Nanobody variants against the glycine cleavage system H protein

Target, glycine cleavage system H protein: MEENTMSETRYTTDHEWARSEEDGIATIGITEFAQEQLGDIVFVDLPETGSIFDAGEEIAVIESVKAAAELNTPLTGEIVEVNEELADSPELVNESPTDEGWFCKIQMSELSEFDALMDEQQYEDYTSNLE

Starting nanobody (numbered sequentially, not by an antibody scheme): QVQLQESGGGLVQPGGSLRLSCAASLFNLGFFAMSWVRQAPGEGREWVSDIHPFRGRTFYADSVKGRFTIARDNVKNTLYLLMDSLKSDDTAVYYCARLSWVPEIGRRVVPEHWGQGTQVTVSS

All structures and binding effects here are computed, and experiments might tell a different story.

Round 1. The binder's R57 in CDR2 and R107 in CDR3 form salt bridges with the target's E58 and E63, respectively. What happens with R57→N + R107→L?

Prediction: The variant underperforms the starting design in silico and is set aside. It has no reliable modelled position on the target. Losing positive charges that face acidic residues is a likely cause, though the two effects cannot be separated.

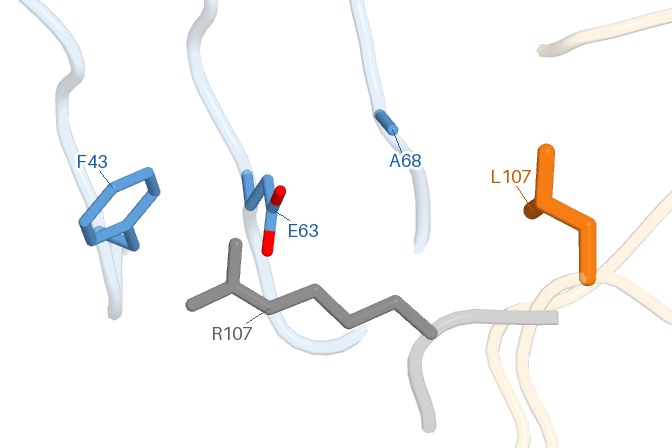
R107→L overlaid on the earlier pose near target F43, E63 and A68, with the old side chain gray, the new one orange and target residues blue. Each close-up shows one of several predicted models, with close polar atoms joined by dashes; the text follows the consensus of the predictions, so the two can differ.

Round 2. The binder's R55 meets target D14 through packing, a salt bridge and a backbone hydrogen bond, while its R108 has no lasting contact. How does R55→H + R108→W fare?

Prediction: It outperforms the start by a wide margin in silico and becomes the best design so far. H55 hydrogen-bonds to target D14, E16 and the N72 backbone, and lies against those residues and L71. W108 covers target A67 and A68, while binder F54 loses touch with target D14 and H15. Small alanines plausibly leave room for a broad ring, but either substitution could supply the gain.

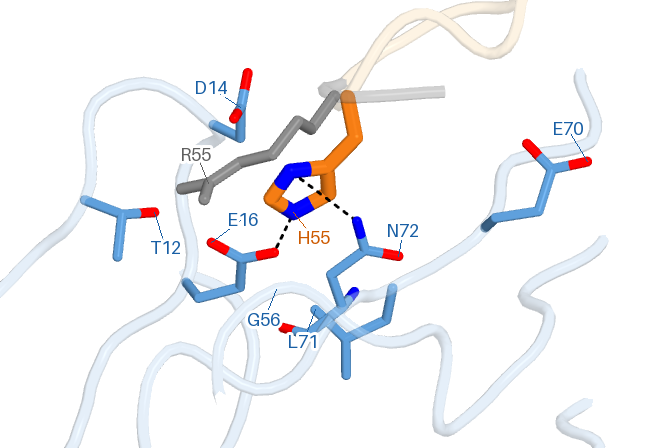
R55→H, with target residues including D14, E16, L71 and N72.

Round 3. In CDR1, the binder's F31 nestles among target H15, F33, A34, Q37 and L38. In CDR3, its W101 rests on target E63, K66, A67 and A68 and hydrogen-bonds to the S64 backbone. What does F31→H + W101→M do?

Prediction: In silico, the pair falls far short of the best design so far and is dropped. No dependable complex emerges. Histidine is more polar than phenylalanine, and methionine lacks tryptophan's flat face and ring NH, so either site could be responsible.

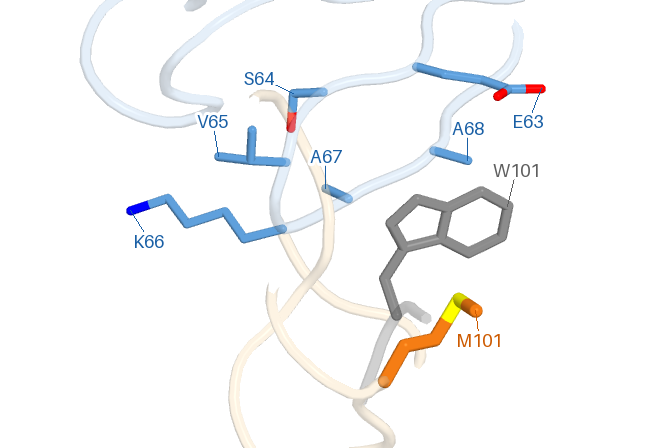
W101→M superimposed on the earlier pose, beside target E63 through A68.

Round 4. Binder F32 only grazes target K66, and binder R57 pairs with target E58. What follows from F32→N + R57→K?

Prediction: The variant roughly matches the best design so far in silico and is not adopted. N32 makes no regular contact, while K57 keeps the salt bridge and leans on target E70. Binder F54 gains target A34, and binder F31 loses target L38. Unless opposing effects cancel, the ring at 32 seems dispensable and lysine can stand in for arginine at 57.

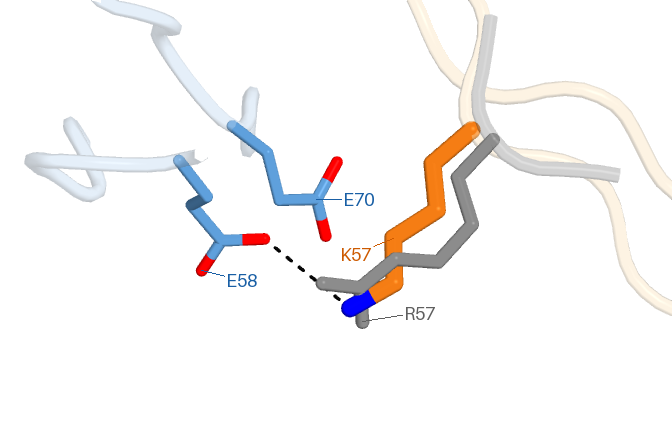
R57→K with target E58 and E70.

Round 5. Binder F31 sits between target H15 and the helix bearing F33, A34, Q37 and L38, and binder W108 covers target A67 and A68. What about F31→L + W108→P?

Prediction: This combination heavily underperforms in silico, so both aromatic residues stay. Its placement on the target is uncertain. Both replacements offer less packing surface, and proline may also reshape CDR3, but their shares of the loss are unknown.

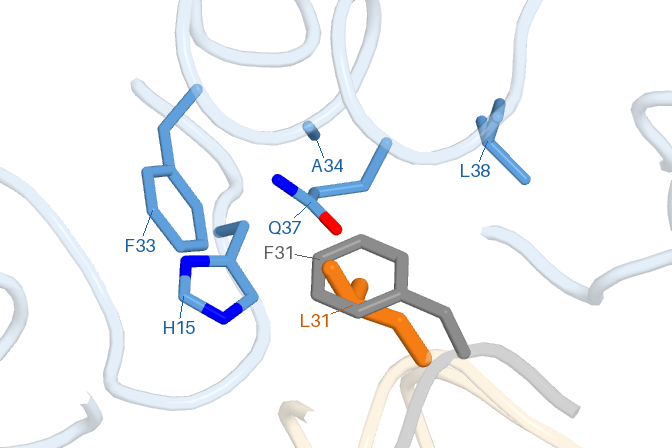
F31→L among target H15, F33, A34, Q37 and L38.

Round 6. What if W108→Y alone changes the binder ring that lies over target A67 and A68?

Prediction: Performance in silico is about level with the best design so far, which keeps W108. Y108 hydrogen-bonds to the backbone of target A68. Binder F54 and R57 pick up target A34 and E70, respectively, while binder F31 loses target L38. The new contacts may offset the lost tryptophan packing.

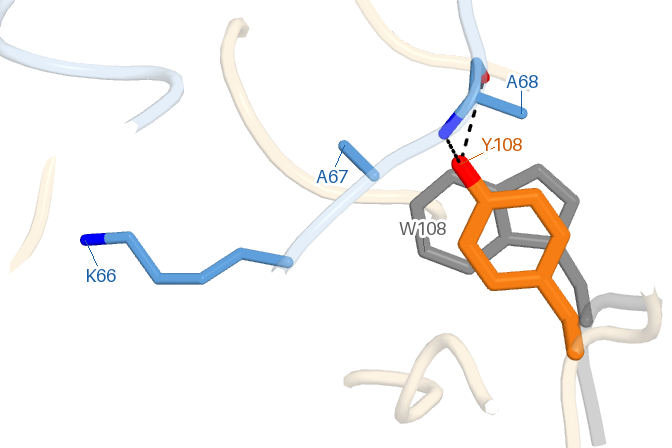
W108→Y beside target K66, A67 and A68.

Round 7. In CDR2, binder F54 presses against target L38 and A69. How does F54→L compare?

Prediction: Leucine outperforms phenylalanine in silico and is carried forward. L54 retains only the contact with target A69, and the binder's framework residue N74 gains a hydrogen bond to target Y126. Binder H55 loses its contacts with target D14 and its hydrogen bond to E16. A smaller hydrophobic side chain may let the binder settle differently, although the contacts alone do not clearly explain the gain.

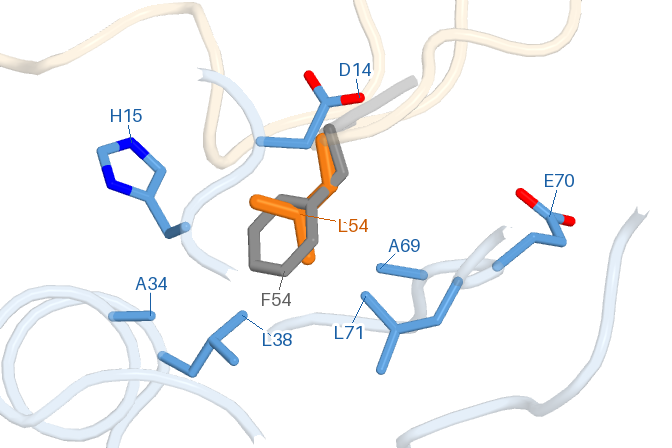
F54→L, with target residues including L38, A69 and L71.

Round 8. Binder W108 still lies across target A67 and A68. What is the effect of W108→M?

Prediction: The variant underperforms the best design so far in silico, and tryptophan remains. M108 finds no stable partner, and the bond from binder N74 to target Y126 disappears, though binder P53 and R57 gain target A68 and E70, respectively. Since tyrosine is tolerated, this patch seems to suit an aromatic ring better than a flexible chain.

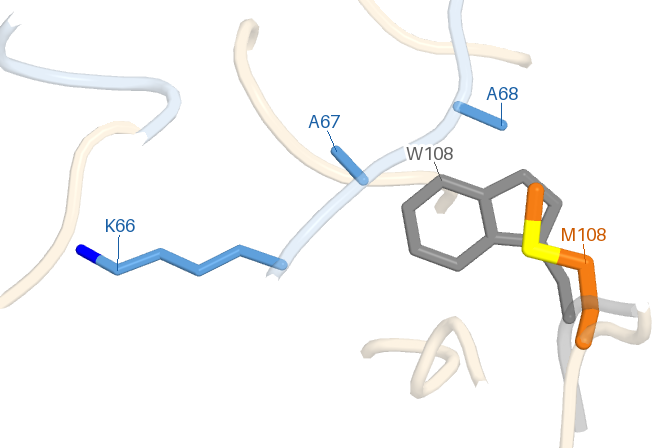
W108→M beside target K66, A67 and A68.

Round 9. Binder L54 touches target A69, and binder W101 spans target E63, K66, A67 and A68. Where does L54→N + W101→V lead?

Prediction: It underperforms sharply in silico, and neither substitution is kept. The complex cannot be modelled with confidence. Asparagine brings a polar group to a nonpolar contact, and valine is probably too short to cover the tryptophan's site. Either or both could matter.

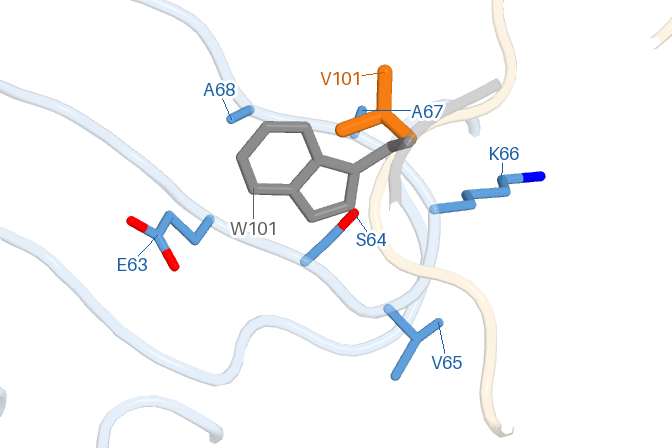
W101→V placed on the earlier pose, with target E63 through A68.

Round 10. Binder H55 now rests against target N72, while P103 in the binder's CDR3 just brushes target V65. What comes of H55→G + P103→L?

Prediction: Together they outperform the best design so far in silico, and both are kept. The G55 backbone hydrogen-bonds to the backbone of target E70 and to N72, and L103 packs against target V65. Binder L54 also reaches target L71, and binder R57 meets target E70. Glycine may let CDR2 approach the target strand while leucine adds hydrophobic contact, but neither is tested alone.

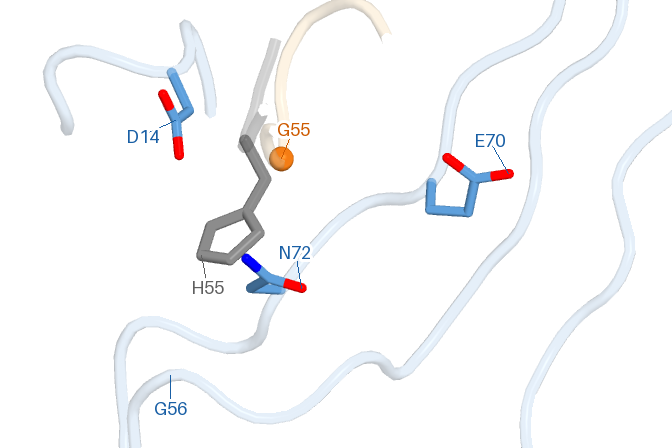
H55→G with target D14, G56, E70 and N72.

Round 11. Binder R57 forms a salt bridge with target E58 and lies along E70, and binder L103 contacts target V65. How does R57→E + L103→G turn out?

Prediction: In silico it underperforms by a large margin and is discarded. E57 sits near the like charges of target E58 and E70, G103 holds no contact, and binder W101 loses its hydrogen bond to the target's S64 backbone. Repulsion and lost packing are both plausible contributors.

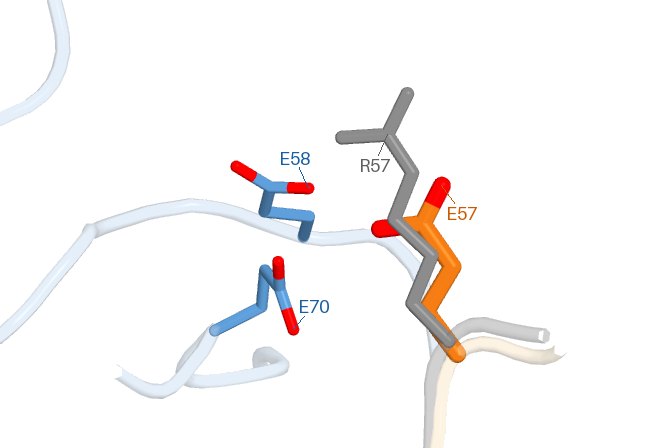
R57→E with target E58 and E70.

Round 12. Binder L54 lies against target A69 and L71. What does L54→D change?

Prediction: Aspartate greatly underperforms leucine in silico, so L54 stays. No trustworthy binding arrangement is found. The likely problem is the cost of stripping water from a charged group to set it against nonpolar side chains, in a region that is already acidic.

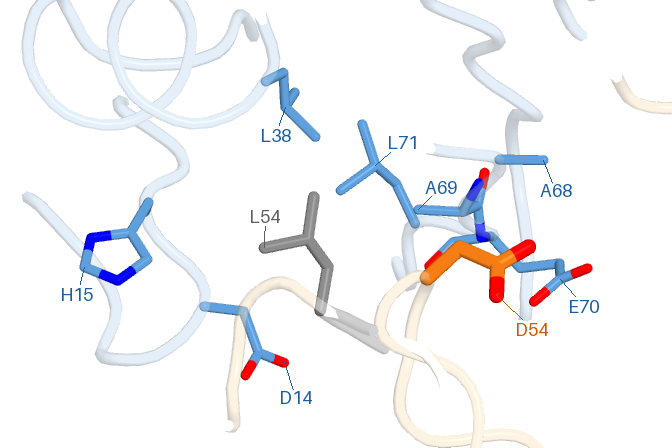
L54→D overlaid on the earlier pose, with target residues including L38, A69, E70 and L71.

Round 13. Binder F31 occupies the site formed by target H15, F33, A34, Q37 and L38. What is the result of F31→D?

Prediction: The best design so far strongly outperforms this variant in silico and stands unchanged. The variant's docking is unresolved. A short, charged side chain presumably cannot replace a ring in this largely hydrophobic site, and this single substitution shows that position 31 matters in its own right.

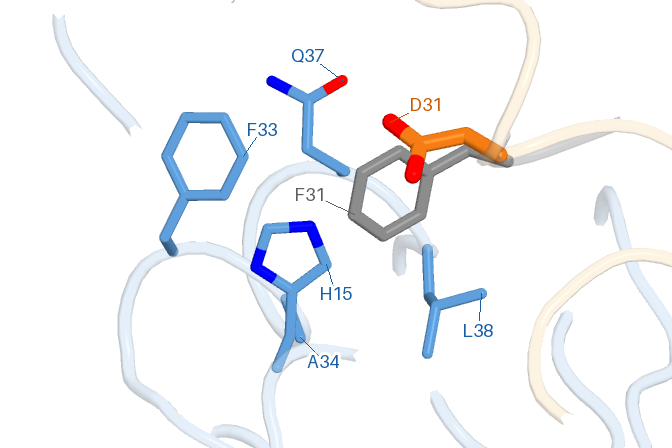
F31→D set on the earlier pose, among target H15, F33, A34, Q37 and L38.

Round 14. In CDR2, binder H52 both packs against and hydrogen-bonds to target E70. How does the design respond to H52→K?

Prediction: It underperforms severely in silico, and H52 is retained. K52 scarcely reaches target E70. Binder R57 gains a salt bridge there, but binder G55 loses its backbone bonds to target E70 and N72, and binder L54 parts from target L71. Histidine's compact shape may hold the loop in place, which an added positive charge apparently cannot make up for.

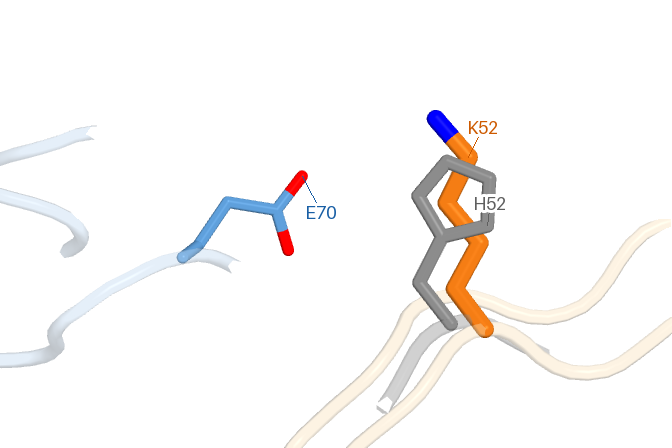
H52→K beside target E70.

Round 15. The ring of binder F31 contacts target H15, F33, A34, Q37 and L38. What happens when F31→Y adds a hydroxyl?

Prediction: Tyrosine underperforms phenylalanine by a long way in silico and is not kept. There is no convincing pose from which to read contacts. The site may be too tight for the hydroxyl, or may bury it without a hydrogen-bond partner.

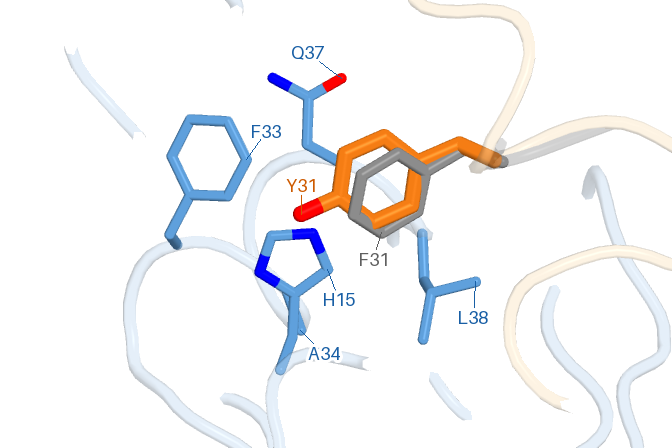
F31→Y superimposed on the earlier pose, with target H15, F33, A34, Q37 and L38.

Round 16. How does F31→I fare, placing a branched aliphatic side chain where the binder's ring meets target H15, F33, A34, Q37 and L38?

Prediction: The variant greatly underperforms the best design so far in silico, leaving F31 in place. Of those target residues, I31 touches only Q37, and binder L54 loses target L71. Hydrophobicity alone seems insufficient without phenylalanine's reach and flat shape.

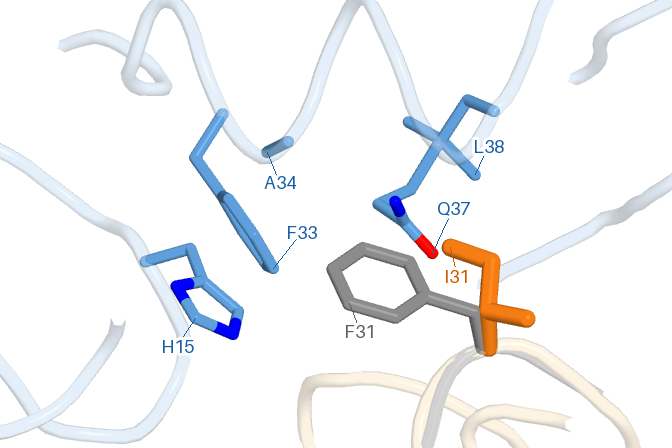
F31→I among target H15, F33, A34, Q37 and L38.

The best design overall comes from round 10 and far outperforms the start in silico, with a confidently predicted interface. Relative to the start, it carries F54→L + R55→G + P103→L + R108→W.

Its sequence: QVQLQESGGGLVQPGGSLRLSCAASLFNLGFFAMSWVRQAPGEGREWVSDIHPLGGRTFYADSVKGRFTIARDNVKNTLYLLMDSLKSDDTAVYYCARLSWVLEIGRWVVPEHWGQGTQVTVSS

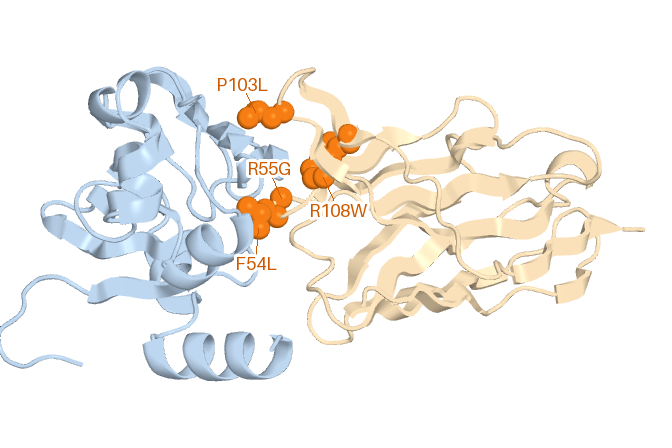
The whole final complex, with the target pale blue, the binder pale orange and side chains that differ from the start as orange spheres.

What does this target want from a binder?

In CDR1, the predictions favor phenylalanine at 31, against target H15 and the helix from F33 to L38. In CDR2, they favor histidine at 52 for target E70 and a moderately sized hydrophobic residue, leucine, at 54 for target A69 and L71. Paired substitutions also support glycine at 55, whose backbone bonds to the target strand, and a positive charge at 57, facing target E58.

In CDR3, they favor an aromatic ring at 108, tryptophan or tyrosine, by target A67 and A68. Tryptophan at 101, across the target's E63 to A68 stretch, and leucine at 103, on target V65, also appear useful, though both are changed only in pairs. Binder N28 bonds to target Q37 and binder N74 and V75 meet target Y126, but these positions are untested, as is binder P53 on target A69.

The predictions argue against aspartate at 31 or 54, lysine at 52, methionine at 108, and even seemingly mild replacements at 31 such as tyrosine or isoleucine. Less directly, they disfavor an acidic residue at 57 and removing the positive charges at 57 and 107 together.